# Side-chain swaps in a nanobody against a TnsA domain protein

The target was a TnsA endonuclease N-terminal domain-containing protein from Paenibacillus.

Target sequence: MRHYQLPYTPIVMPRSKKYGNNYWNSKGPKVDRDVILYSDLEYDHWVRIETTPDVIEYCEQPLEITYVLNDKQHRTIFDMCELHRNGSRIFVEVKYEKT

Starting nanobody, numbered sequentially along the chain: QVQLVESGGGSVQAGGSLRLSCAASGNTSRIYDLGWFRQAPGKEREGVAALSIFFGSTYYADSVKGRFTVSLDNAKNTVYLQMNSLKPEDTALYYCAAIKRVIEGDPLYPGFYDYWGQGTQVTVSA

All structures and binding effects here were computed, so experiments might show something different.

## 1. V102W

Swapping valine for tryptophan in the nanobody's CDR3, V102W, gave a predicted loss. Neither this design nor the starting one could be placed reliably on the target, so contacts could not explain the difference. The starting nanobody remained the incumbent, the best design so far.

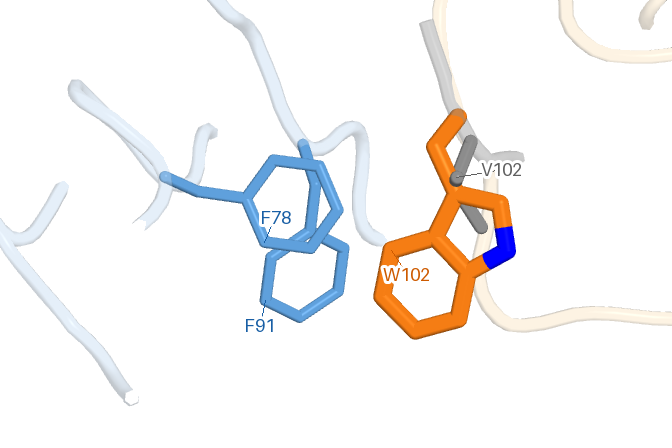
V102W beside target F78 and F91, with the old side chain in gray, the new one in orange and target residues in blue. The close-ups each come from a single predicted structure, whose polar contacts are dashed; the discussion ignores those that don't recur across predictions.

## 2. E104D

With E104D in CDR3, predicted binding was reduced. The swap kept the negative charge and shortened the side chain by one carbon. The nanobody still had no well-defined position on the target, leaving the cause unclear, and the swap was dropped.

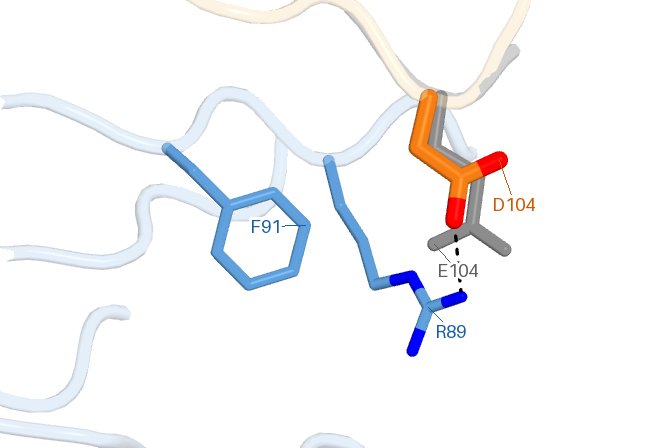
E104D with target R89 and F91.

## 3. Y115L

Y115L, at the end of CDR3, was predicted to impair binding. A smaller aliphatic side chain replaced an aromatic ring and its hydroxyl, but without a dependable complex the loss could not be traced to any interaction. The incumbent kept Y115.

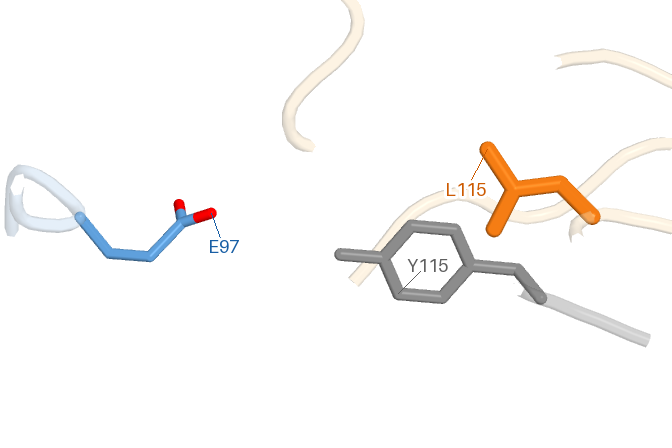
Y115L with target E97.

## 4. E104L

The CDR3 swap E104L left predicted binding essentially unchanged. Exchanging a charge for a hydrophobic side chain did not settle how the nanobody sat on the target, and the incumbent stood.

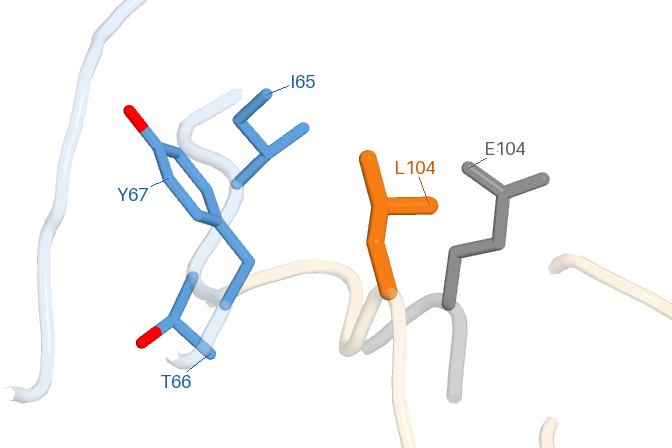
E104L near target I65, T66 and Y67, with the old nanobody superimposed on the new pose.

## 5. I53R and V102W

When I53R in CDR2 was combined with V102W in CDR3, the modelled interface improved. A defined binding mode emerged, in which nanobody W102 lay against target F78 and F91 and formed a backbone-to-backbone hydrogen bond with F91. A broad indole ring suits such an aromatic patch.

Yet V102W alone had been a loss, so I53R mattered in this pairing. The contacts did not show why, since nanobody R53 had no consistent target partner. Both swaps entered the new incumbent.

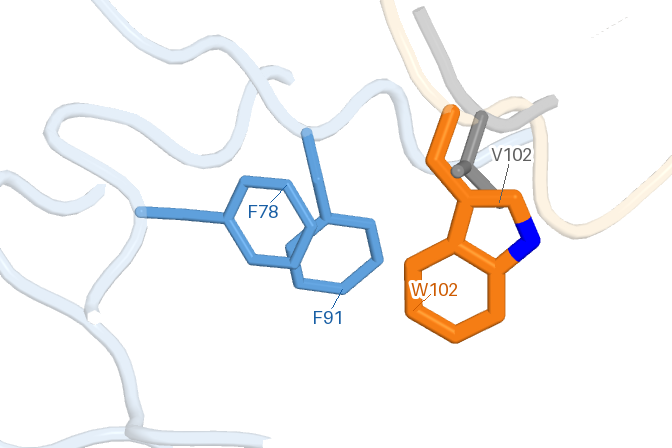
V102W alongside target F78 and F91.

## 6. E104I

E104I in CDR3 brought a predicted gain. Nanobody E104 had rested against target R89, forming both a salt bridge and a hydrogen bond between their backbones. Isoleucine gave up the salt bridge, retained the other interactions and also reached target F91.

Extending the nonpolar contact beside nanobody W102 was probably worth more than the charge pair, as salt bridges must compete with water. The swap was carried forward.

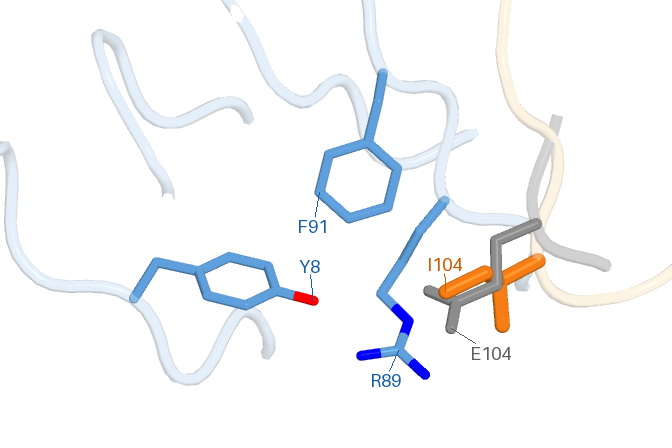
E104I with target Y8, R89 and F91.

## 7. Y32N and I104L

Pairing Y32N in CDR1 with I104L in CDR3 had a strongly negative predicted effect. In the incumbent, Y32 contacted target F78 and E93 and hydrogen-bonded to the latter, while I104 met target R89 and F91. The new design had no reliable placement.

Losing the aromatic ring, moving the branch point of the aliphatic side chain, or both could have been responsible. Neither swap was kept.

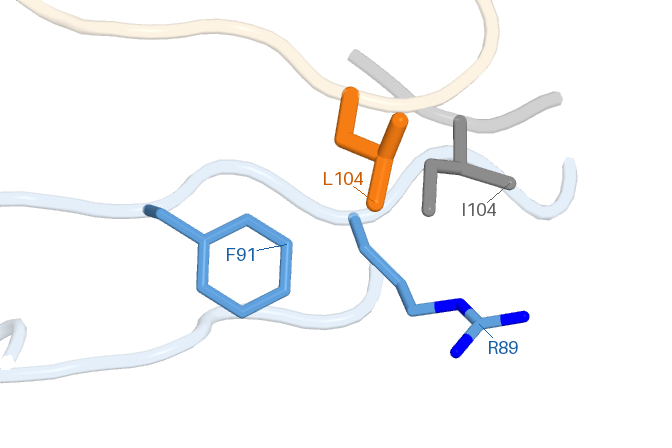
I104L near target R89 and F91.

## 8. Y32F and L108G

With Y32F in CDR1 and L108G in CDR3, predicted binding was improved. Lacking the hydroxyl, nanobody F32 lost the link to target E93, but it kept F78 and gained I65 and Y67, a largely hydrophobic setting that suits phenylalanine. Elsewhere, nanobody R30 left target K95, hydrogen-bonded to target Y67 and joined nanobody K100 against target Y96.

Position 108 made no persistent target contact before or after. Although the contacts pointed toward Y32F, the swaps were not tested separately, and both passed into the incumbent.

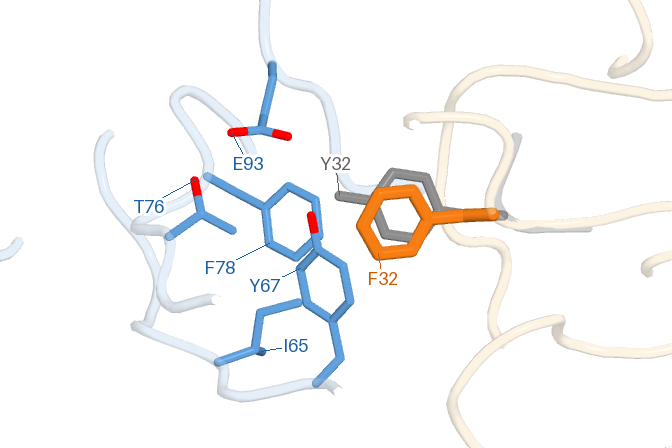
Y32F among target I65, Y67, T76, F78 and E93.

## 9. R101Y

The CDR3 swap R101Y produced a large predicted loss. Nanobody R101 had formed salt bridges with target E82 and E97 while lying along I90 and V92. With tyrosine, the complex was no longer well defined. A wide, rigid ring may have fitted poorly where a slender, flexible side chain had been accommodated. The incumbent was retained.

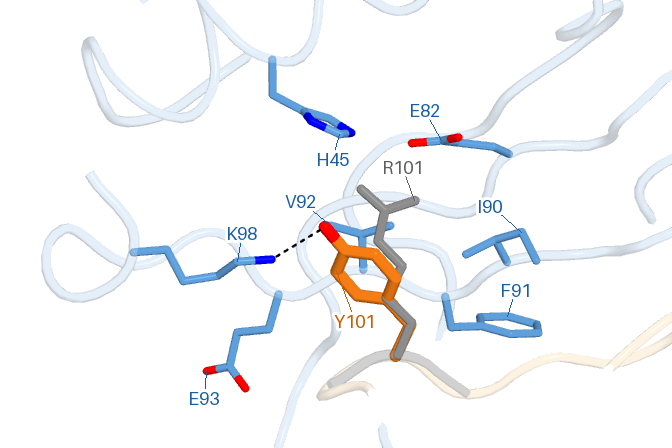
R101Y with surrounding target residues, including H45, E82, I90 and V92.

## 10. G105D and F112M

After the two CDR3 swaps G105D and F112M, the modelled interface deteriorated sharply. Nanobody G105 had only grazed target S88, whereas F112 had covered target H84, S88 and I90. The altered nanobody could not be positioned with confidence.

Aspartate may have restricted a loop that needed glycine's flexibility, or methionine may have been a poor substitute for a flat ring. Both swaps were discarded.

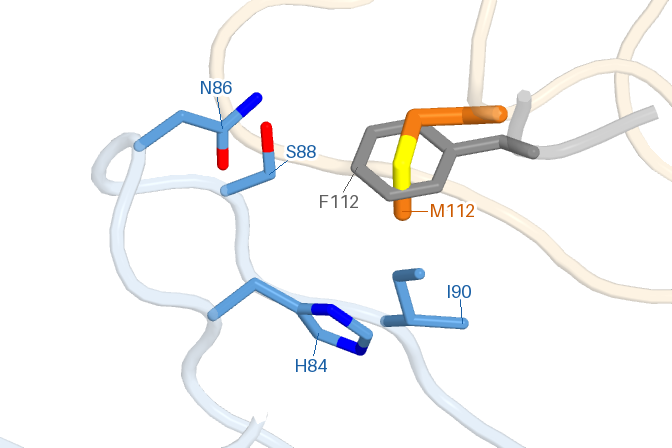
F112M beside target H84, N86, S88 and I90.

## 11. F32L and Y109N

F32L in CDR1 together with Y109N in CDR3 was predicted to impair binding severely. Nanobody L32 still met target F78 but no longer reached I65 or Y67. At nanobody position 109, faint contact with target H84 and N86 dwindled to N86 alone.

Nanobody R101 also lost its salt bridge to target E82, and nanobody K100 and D114 stopped resting against target Y96 and K98, respectively. Leucine probably covered too little of the hydrophobic patch, though Y109N could have contributed. The incumbent stayed.

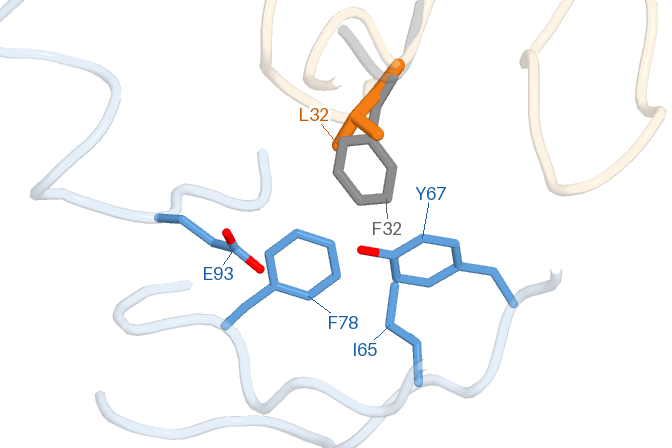
F32L with target I65, Y67, F78 and E93.

## 12. R101S

Predicted binding was about the same with R101S in CDR3. Serine lost the salt bridges to target E82 and E97 and only brushed I90, F91 and V92. Those bridges therefore seemed to offer little net benefit, suggesting that tyrosine's shape, more than the missing charge, had caused the loss in design 9. With nothing gained, the incumbent kept R101.

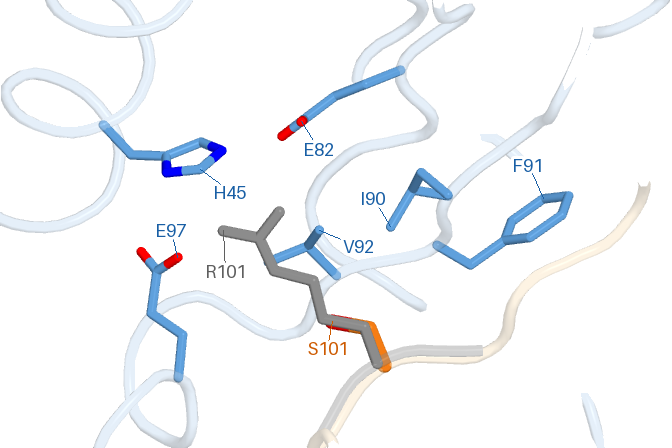
R101S among target H45, E82, I90, F91, V92 and E97.

## 13. D33N

The predicted effect of D33N in CDR1 was positive. Neither aspartate nor asparagine touched the target consistently, so direct contacts did not explain the result. Removing a charge while preserving size might have helped the nanobody's own loops settle, but that was conjecture. This design became the incumbent.

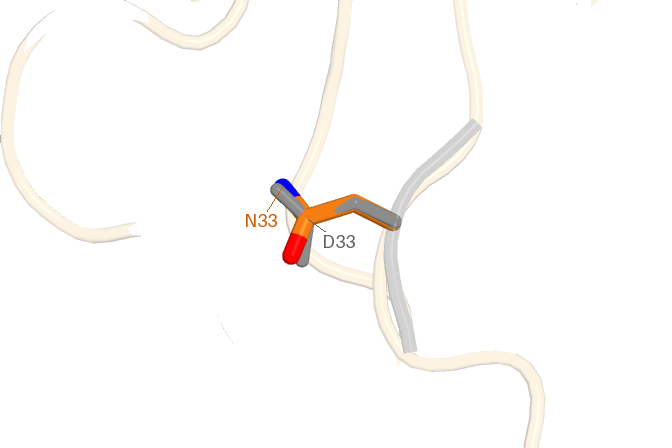
D33N, with no target residue close enough to be drawn.

## 14. I103R

I103R in CDR3 greatly reduced predicted binding. Nanobody I103 had sat against target I90, between the two nanobody residues that hydrogen-bonded to the backbone of the same target strand. With arginine, no dependable binding mode remained. A long, charged side chain probably suited this nonpolar spot poorly and may have disturbed the backbone pairing. The swap was rejected.

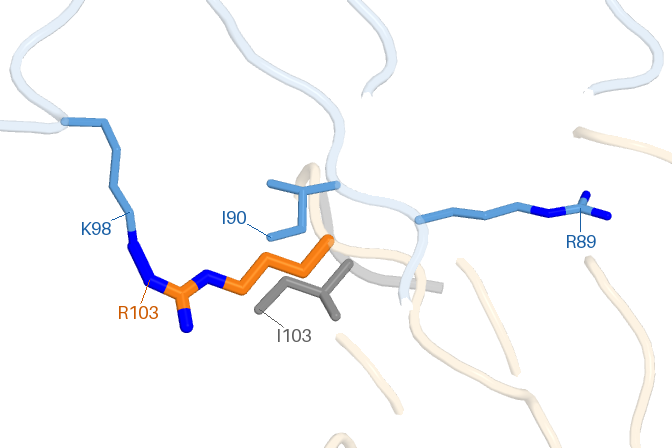
I103R near target R89, I90 and K98.

## 15. F32L and G105A

Combining F32L in CDR1 with G105A in CDR3 led to a steep predicted loss. The incumbent's F32 spanned target I65, Y67 and F78, and its G105 lightly touched target S88. After the swaps, the nanobody's placement became uncertain.

Both designs containing F32L had now fared badly, but so had both that replaced G105, and neither change was ever made alone. The incumbent held.

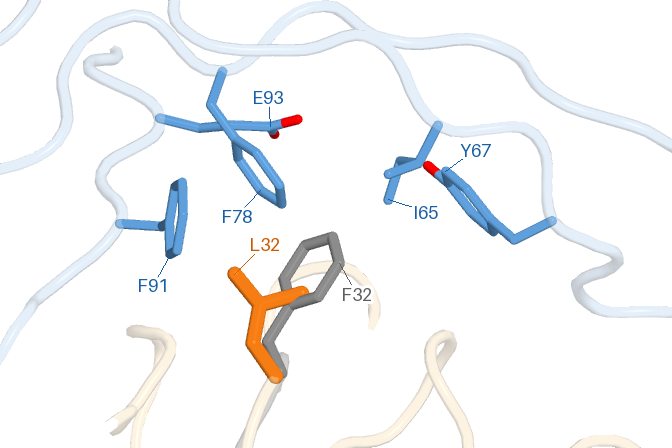
F32L among target I65, Y67, F78, F91 and E93.

## 16. F54I and I103V

With F54I in CDR2 and I103V in CDR3, the modelled interface deteriorated greatly. Nanobody position 54 kept target Y67 but lost L69. At position 103, close contact with target I90 gave way to glancing contact with S88, R89 and I90.

Nanobody R53 now reached target L69, while nanobody R30 lost its hydrogen bonds to target Y67 and Y96 and moved beside the like-charged K95. Either smaller side chain may have loosened the fit, and neither was kept.

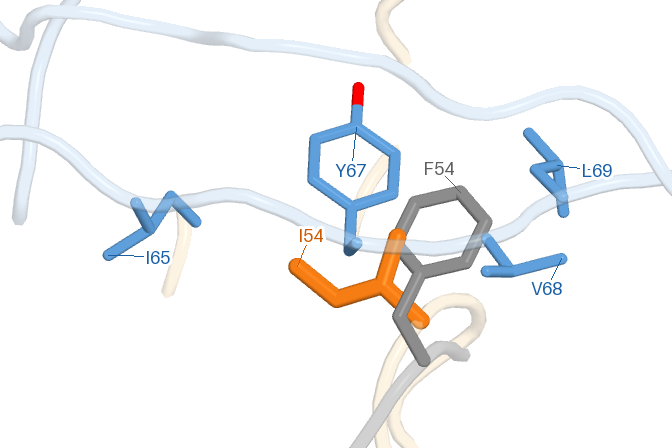
F54I beside target I65, Y67, V68 and L69.

## The final design and what the target favored

Design 13 was the best overall, a large predicted gain over the start. It carried Y32F, D33N, I53R, V102W, E104I and L108G.

Final sequence: QVQLVESGGGSVQAGGSLRLSCAASGNTSRIFNLGWFRQAPGKEREGVAALSRFFGSTYYADSVKGRFTVSLDNAKNTVYLQMNSLKPEDTALYYCAAIKRWIIGDPGYPGFYDYWGQGTQVTVSA

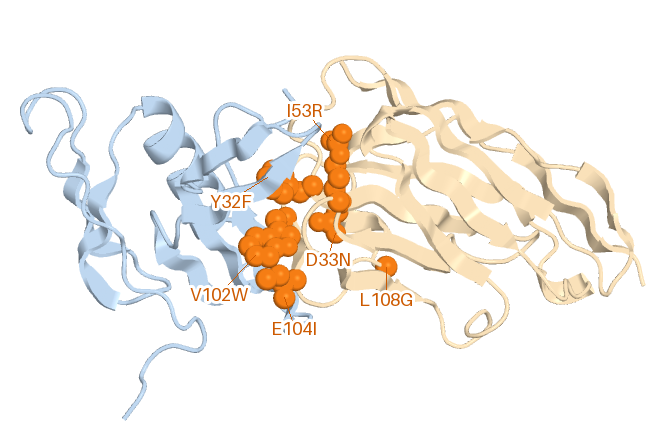
The whole final complex, with the target in pale blue, the nanobody in pale orange and side chains that differ from the start as orange spheres.

The predictions favored a hydrophobic CDR3 segment paired by backbone hydrogen bonds with the target strand from R89 to F91. Nanobody W102 covered target F78 and F91, nanobody I103 met target I90, and isoleucine outperformed a salt-bridging glutamate at position 104. W102 was favored only in the company of R53, which, like N33 and G108, was carried forward without a lasting target contact.

Around that segment, aromatic nanobody side chains appeared preferable: F32, F54 and F55 over the target patch formed by I65, Y67, L69 and F78, and F112 against target H84, S88 and I90. Nanobody R30 added hydrogen bonds to target Y67 and Y96 and a salt bridge to E93, while nanobody D114 and Y115 lay against target K98. Position 101 tolerated serine in place of arginine despite the lost salt bridges.

The predictions most clearly disfavored tyrosine at nanobody position 101 and arginine at 103. On the less direct evidence of paired swaps, they also argued against removing the rings at 32, 54 and 112, shortening I103 or replacing G105.